The binder covers two stretches of the heat-shock protein Hsp20 from Acidobacteriota: an arginine-rich strand near the start of the chain, and a groove between two other strands, lined with leucine, valine and isoleucine. It is a 77-residue minibinder that pairs its own strands with all three.

Target sequence: MSRKRVLIRRYAGEVKYRRPSGPLWEPAADIYKTSEGWVIKLDLAGVRPDDLEVLIVGDELIVRGVRRDSFINEGWSYYQLEITYSRFERAISIPCDWTQACIRSESREGWLIVHITCDK

Starting binder: GPNFSVAIRFLAPNAVVVGRIELDDDGNPVAEILAASSDDDDRPVAMIVVTDSPALDIDFDDLDLDDFEEVEVEADQ

Backbone model:
């Protein structure tokens, strides 16, 4: 049976407060109501795992991070650029009793999929 | 609503984290990690911070890894 490691800190004490500044990309999201709760799917193509953060604050699920352009070669000339490479944030209000919720977060193939099981 | 925050930064590709939020005997929020998986067994799947402040904005790059407890959990099949 395989064991997996997770790093956890249950009380942060003093943590520096930082607000994002500058242009924000807002990822597209699909939100589904299910019989047992909610499913949220976000399109985060090109976002690396260590640049992706998921927060539960009050009644909100907040997904944030940065999408970096790692494809650029210094010898290339720009012709047409349409993809946004910046910080991103999406806040989604979920009417759910989080104190009894079970959450499954999956980050794969450019998707973040969050399953929330809760009574309300 | 609850007076707490839970924040997750994924560390490994194709990561899954399964957890439950509950209240302990004193009414404080506790996150229990039930399972995890990823495509890289050599790295932890995620970093998780649980606080009793709903307004805390966490910068994972500023946190000292020595303050984190490493927890082993069952793989998410």
């Amino acid at each position: 049976m395989s064991r997996k490691r997770v790093l956890i800190r249950r009380y942060a004490g003093e943590v520096k407060y930082r607000r994002p500044s500058g242009p924000l990309w807002e990822p597209a999201a699909d939100i589904y109501k299910t019989s047992e709760g909610w499913v949220i799917k976000l399109d985060l193509a090109g976002v690396r795992p260590d640049d992706l953060e998921v927060l539960i604050v009050g009644d909100e699920l907040i997904v944030r991070g940065v999408r970096r352009d790692s494809f650029i070669n210094e010898g290339w000339s720009y012709y047409q650029l349409e993809i946004t490479y910046s910080r991103f944030e999406r806040a989604i209000s979920i009417p759910c009793d989080w104190t009894q919720a079970c959450i499954r977060s999956e980050s794969r193939e450019g998707w973040l999929i969050v399953h929330i099981t809760c009574d309300k | 609503g609850p007076n707490f925050s839970v924040a997750i930064r994924f560390l490994a590709p194709n990561a899954v984290v399964v957890g439950r939020i509950e209240l302990d005997d004193d009414g404080n929020p506790v996150a229990e990690i039930l399972a995890a998986s990823s495509d890289d067994d050599d790295r932890p799947v995620a970093m998780i911070v649980v606080t009793d402040s709903p307004a805390l904005d966490i910068d994972f790059d500023d946190l000292d890894l020595d303050d984190f407890e490493e927890v082993e959990v069952e793989a998410d099949q």

All structures and binding effects here come from computation, and none from experiment. Every swap is made in the binder, and each mutant is compared with the working design, the best one so far.

## Position 46

What does A46S do in the binder's fourth strand? It leaves the prediction about level and is not kept. Serine makes the same backbone hydrogen bond to target Leu7 as alanine, and its hydroxyl finds no steady target partner.

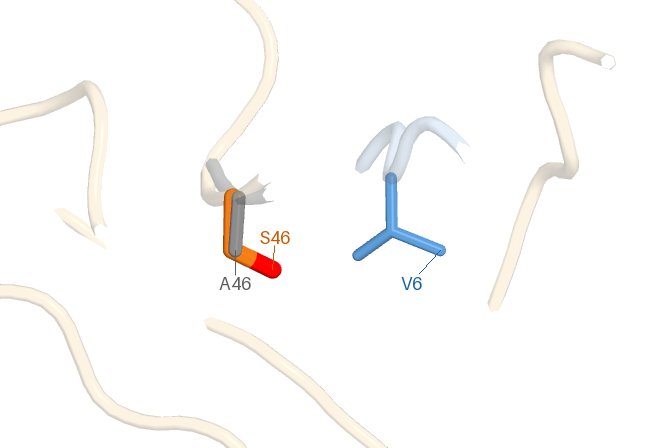
A46S beside target Val6, with the old side chain gray, the new one orange and the target blue. Here and below, any dashes link polar atoms that lie close in one sampled model; the text counts only contacts that most of the models share.

## Position 65

Does L65N, a polar swap in a loop, matter? The mutant scores about the same and is set aside. Binder Leu65 only grazes target Leu7 and asparagine has no lasting target contact, so there seems little to lose.

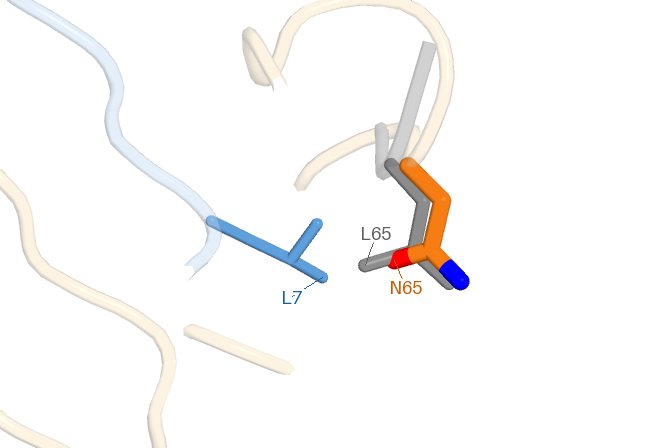
L65N with target Leu7.

## Position 63

How does L63H fare in the same loop? The modelled interaction holds steady, and leucine stays. Its contact with target Arg9 is faint, and histidine forms no stable one in its place.

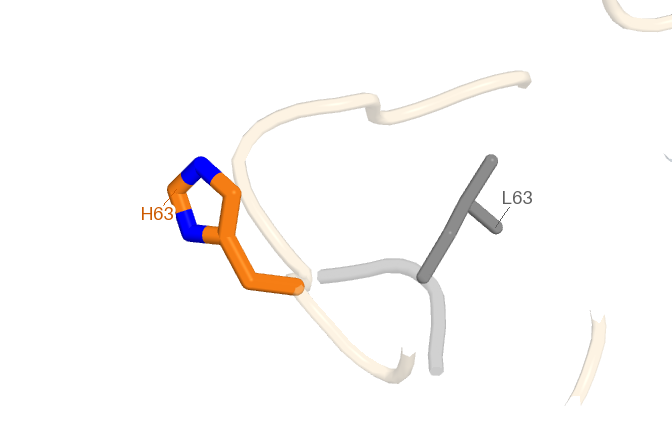
L63H, with the old binder laid onto the new pose and no target residue near enough to draw.

## Position 58

Does the branching matter in I58L? The prediction hardly moves, so the swap is dropped. This binder loop residue loses its contact with target Val15 but keeps its backbone hydrogen bond to target Arg64, which either side chain allows.

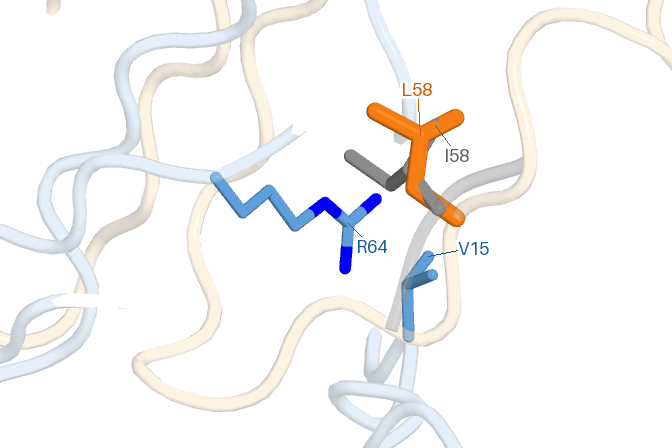
I58L with target Val15 and Arg64.

## Positions 18 and 70

What comes of V18E+E70D? The modelled interaction gets stronger, and this becomes the working design. In the binder's second strand, Val18 simply rests against target Arg104, whereas Glu18 adds a salt bridge to it and touches target Cys102. In the fifth strand, Asp70 keeps glutamate's salt bridge to target Arg5 and its contact with Leu7. The new charge pair is a plausible cause, but neither swap is tested alone.

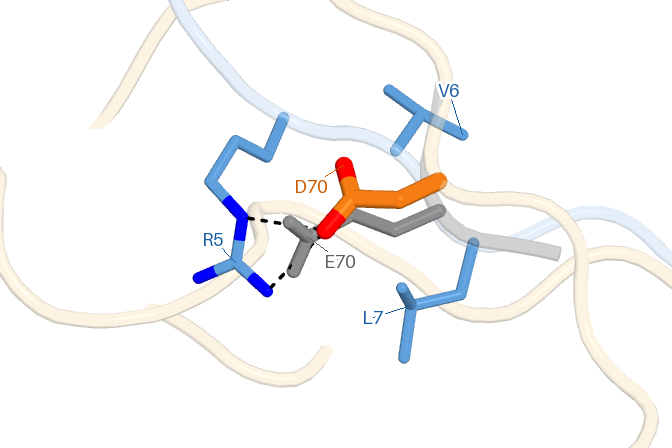
E70D with target Arg5, Val6 and Leu7.

## Positions 6 and 33

What happens with V6K+I33A? The mutant comes out behind in the prediction and is discarded. Lys6, in the binder's first strand, keeps the backbone bond to target Ile56 but brings a charge to a hydrophobic area. In the third strand, Ile33 touches target Val6 and Ile8, while alanine reaches only Val6. Either the charge or the thinner packing could be responsible.

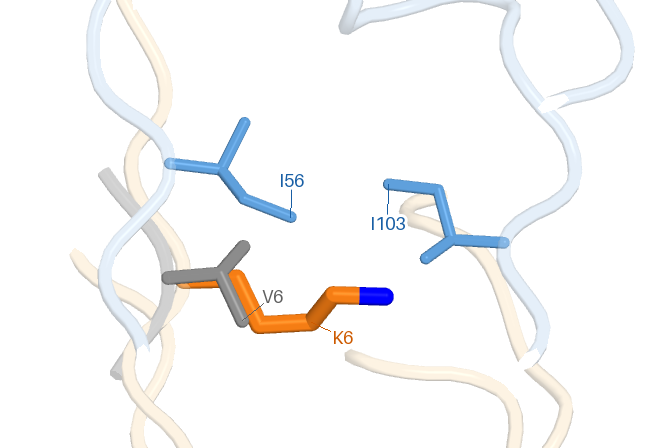
V6K with target Ile56 and Ile103.

## Positions 54 and 56

Does P54V+L56W change the outlook? The mutant is about as likely to bind, by the model, and is not adopted. Binder Val54 skims target Val57 much as proline does, while Trp56 trades leucine's contact with target Val15 for one with Tyr17. This loop appears to exchange partners without net gain.

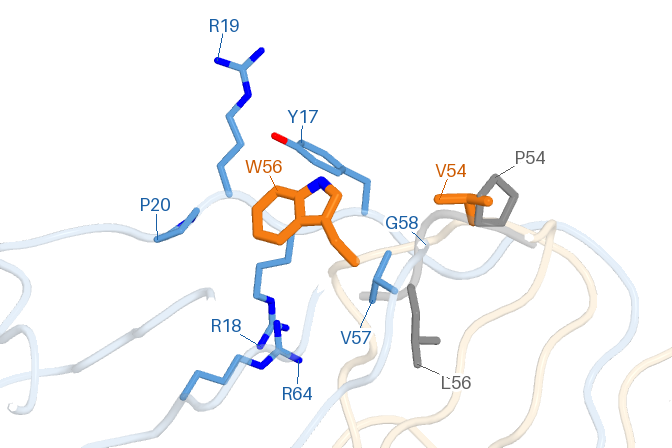
P54V+L56W with target residues including Tyr17, Val57 and Gly58.

## Position 35

What does A35E bring to the third strand? It scores level with the working design and is left out. Alanine has no steady target contact, and glutamate forms a salt bridge with target Arg104. Binder Glu18 already pairs with that arginine, which may be why another acid adds so little.

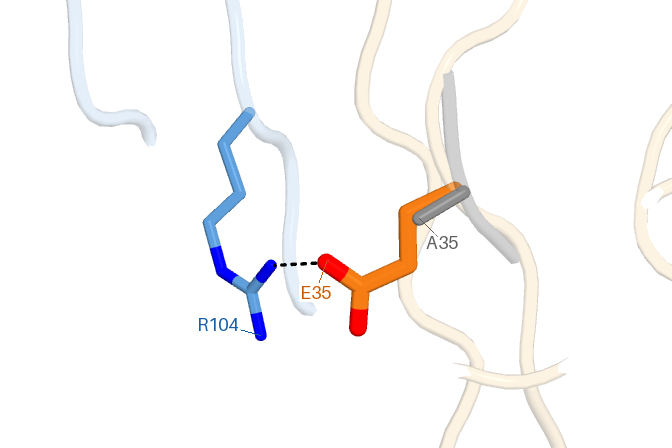
A35E with target Arg104.

## Position 72

How does E72M affect the fifth strand? The predicted interaction is much the same, and glutamate stays. Methionine gives up the salt bridge to target Arg3, keeps the backbone bond, and lies along target Arg3, Lys4 and Arg5. Contact with their long carbon stems may offset the lost charge pair.

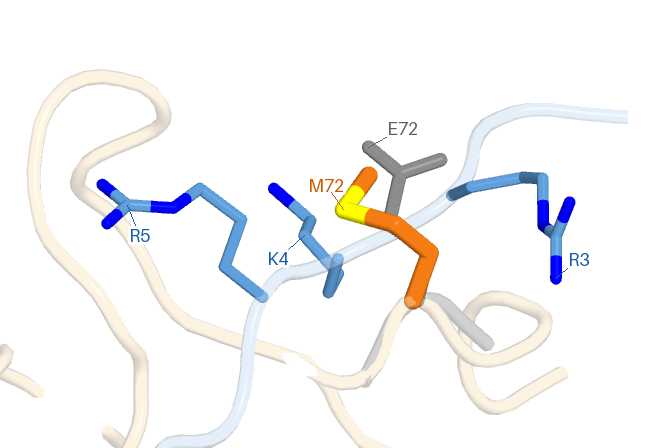
E72M with target Arg3, Lys4 and Arg5.

## Position 19

What follows from G19Y in the second strand? The mutant scores above the working design and replaces it. Glycine offers only backbone hydrogen bonding to target Ile103; tyrosine keeps that and sets its ring against the isoleucine. Covering this hydrophobic surface probably explains the gain. Nearby, binder Arg20 takes over the contact with target Cys102 from Glu18.

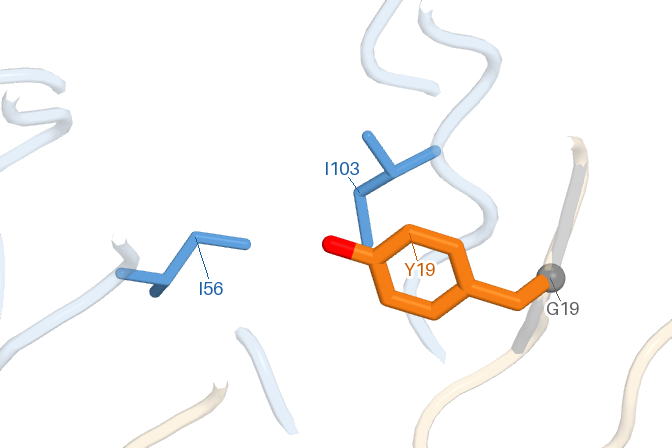
G19Y with target Ile56 and Ile103.

## Position 74

Does the shorter acid in E74D make a difference? The prediction stays about even, so the swap is not carried forward. Near the binder's tail, Glu74 brushes target Ser2 and Arg3, whereas aspartate touches Met1 and forms a salt bridge with Arg3. Contacts at such exposed chain ends may be worth little.

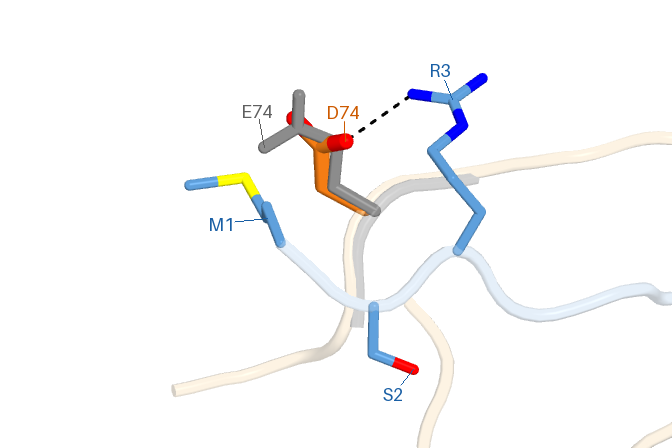
E74D with target Met1, Ser2 and Arg3.

## Position 68

What is the effect of F68E, just before the fifth strand? The modelled interaction gets weaker, and phenylalanine stays. Its ring lies across target Leu7, Ile8 and Arg9, while glutamate only glances off the latter two and forms no salt bridge. The lost nonpolar cover is the likely cost, even with an arginine close by.

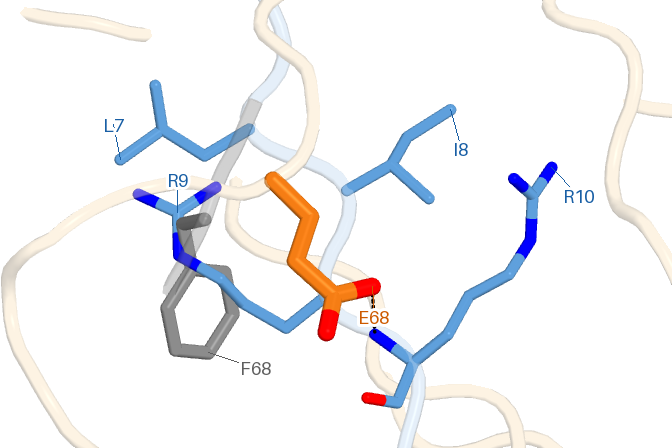
F68E with target Leu7, Ile8, Arg9 and Arg10.

## Position 8

How does I8L play out in the first strand? It comes out ahead in the prediction and joins the working design. Both residues pair through the backbone with target Val54, and binder Phe10 loses a backbone bond to target Leu52. The contacts do not explain the gain.

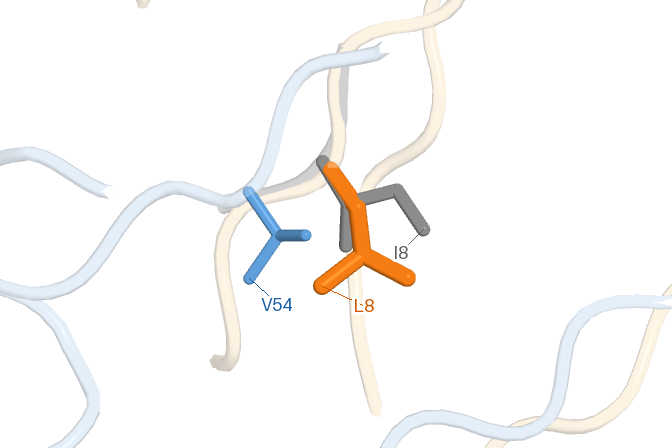
I8L with target Val54.

## Position 67

Does D67E, lengthening a loop acid, change anything? The mutant scores about the same and is passed over. Both acids lie against target Arg9 and form a salt bridge with it, so the flexible arginine seems to accommodate either length.

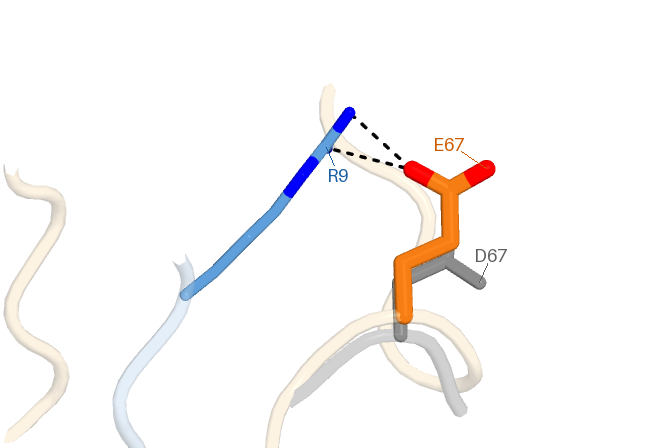
D67E with target Arg9.

## Position 10

What does the added hydroxyl of F10Y do? The mutant is less likely to bind, by the model, and is rejected. Both rings, in the binder's first strand, sit among target Pro49, Leu52, Ser105, Ser107 and Leu112. Tyrosine adds hydrogen bonds to the Ser105 side chain and the backbone of Ser105 and Glu106, but binder Arg20 and Ile21 lose contacts around target Gln100. The new bonds may not repay the cost of burying a hydroxyl in a snug pocket.

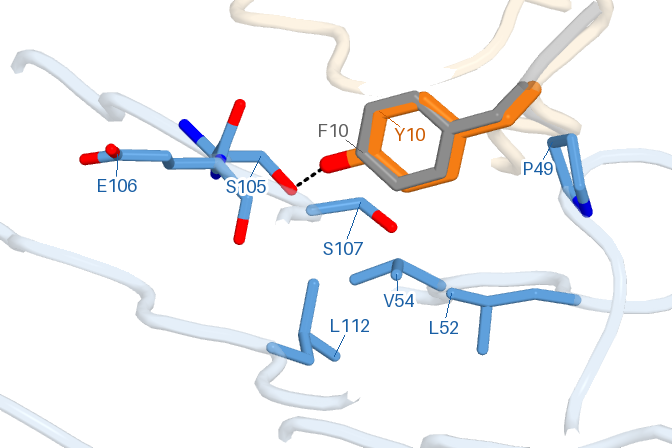
F10Y with target Pro49, Leu52, Val54, Ser105, Glu106, Ser107 and Leu112.

## Positions 29 and 70

Where does P29L+D70E land? It is roughly tied in the prediction, and neither swap is kept. Leu29, in the binder's third strand, retains proline's backbone bond to target Arg10. The restored Glu70 meets target Arg5 and Leu7 as aspartate does. This hints that Glu18 matters more in the earlier pair, though P29L clouds the comparison.

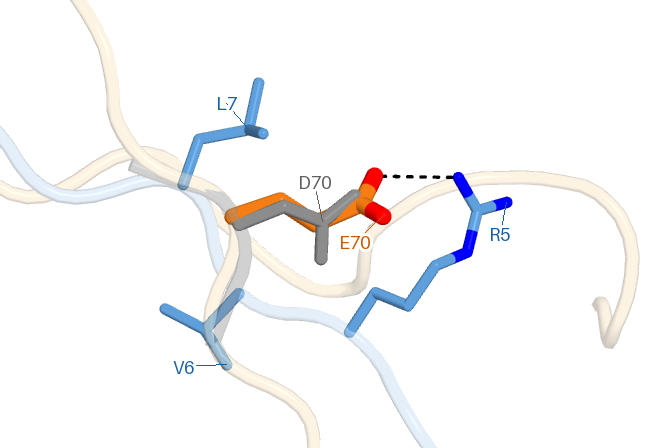
D70E with target Arg5, Val6 and Leu7.

## Positions 56 and 74

What about L56A+E74D? The modelled interaction is essentially unchanged, and the working design stands. Binder Leu56 has only fleeting target contacts here, as does alanine, which grazes target Val15 and Val57. Asp74 again forms a salt bridge with target Arg3.

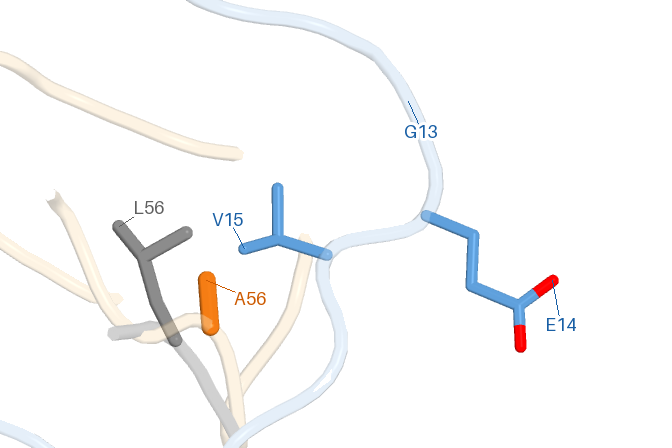
L56A with target Gly13, Glu14 and Val15.

## Position 74 by itself

Does E74D alone behave differently now that the binder has Leu8? It again scores about level and is not retained. A faint contact with target Arg3 becomes a salt bridge, with no clear predicted benefit.

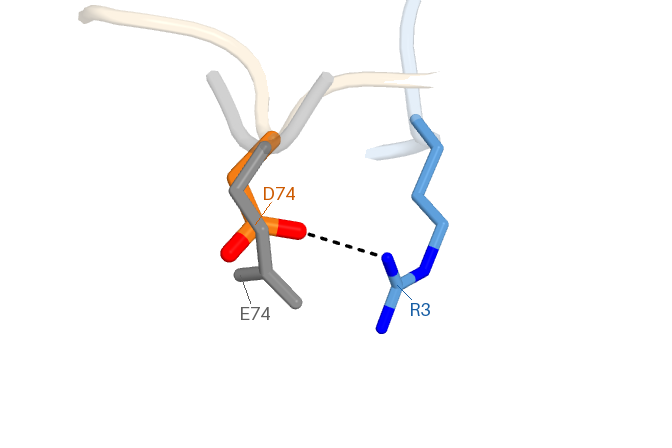
E74D with target Arg3.

## What the target asks of a binder

The best design carries I8L+V18E+G19Y+E70D. It scores far above the starting binder, and its interface is predicted with confidence.

Final binder: GPNFSVALRFLAPNAVVEYRIELDDDGNPVAEILAASSDDDDRPVAMIVVTDSPALDIDFDDLDLDDFEDVEVEADQ

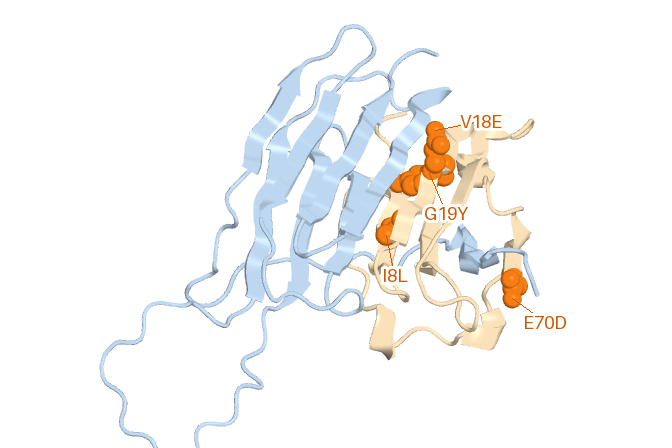
The final complex, with the target pale blue, the binder pale orange and side chains that differ from the start as orange spheres.

The predictions favor a binder built on backbone pairing. Its first strand runs along target Val54 to Ile56, its second along Ala101 to Ser107, and its fourth and fifth flank the target's arginine-rich strand.

On that frame, they favor nonpolar cover: binder Phe10 in the pocket by target Leu52 and Leu112, Tyr19 against target Ile103, and Phe68 across target Leu7 to Arg9. Leucine is preferred to isoleucine at binder position 8, for reasons the contacts leave open. Acids suit positions 67 and 70, facing target Arg9 and Arg5, apparently at either length. Glu18 beside target Arg104 belongs to a favorable pair of swaps, though its salt bridge does not persist in the final model.

The predictions argue against a hydroxyl on the ring at binder position 10, an acid in place of Phe68, and lysine at 6 combined with alanine at 33. Extra salt bridges from positions 35 and 74 bring no clear predicted gain, nor do the swaps tried in the binder loop from 54 to 65.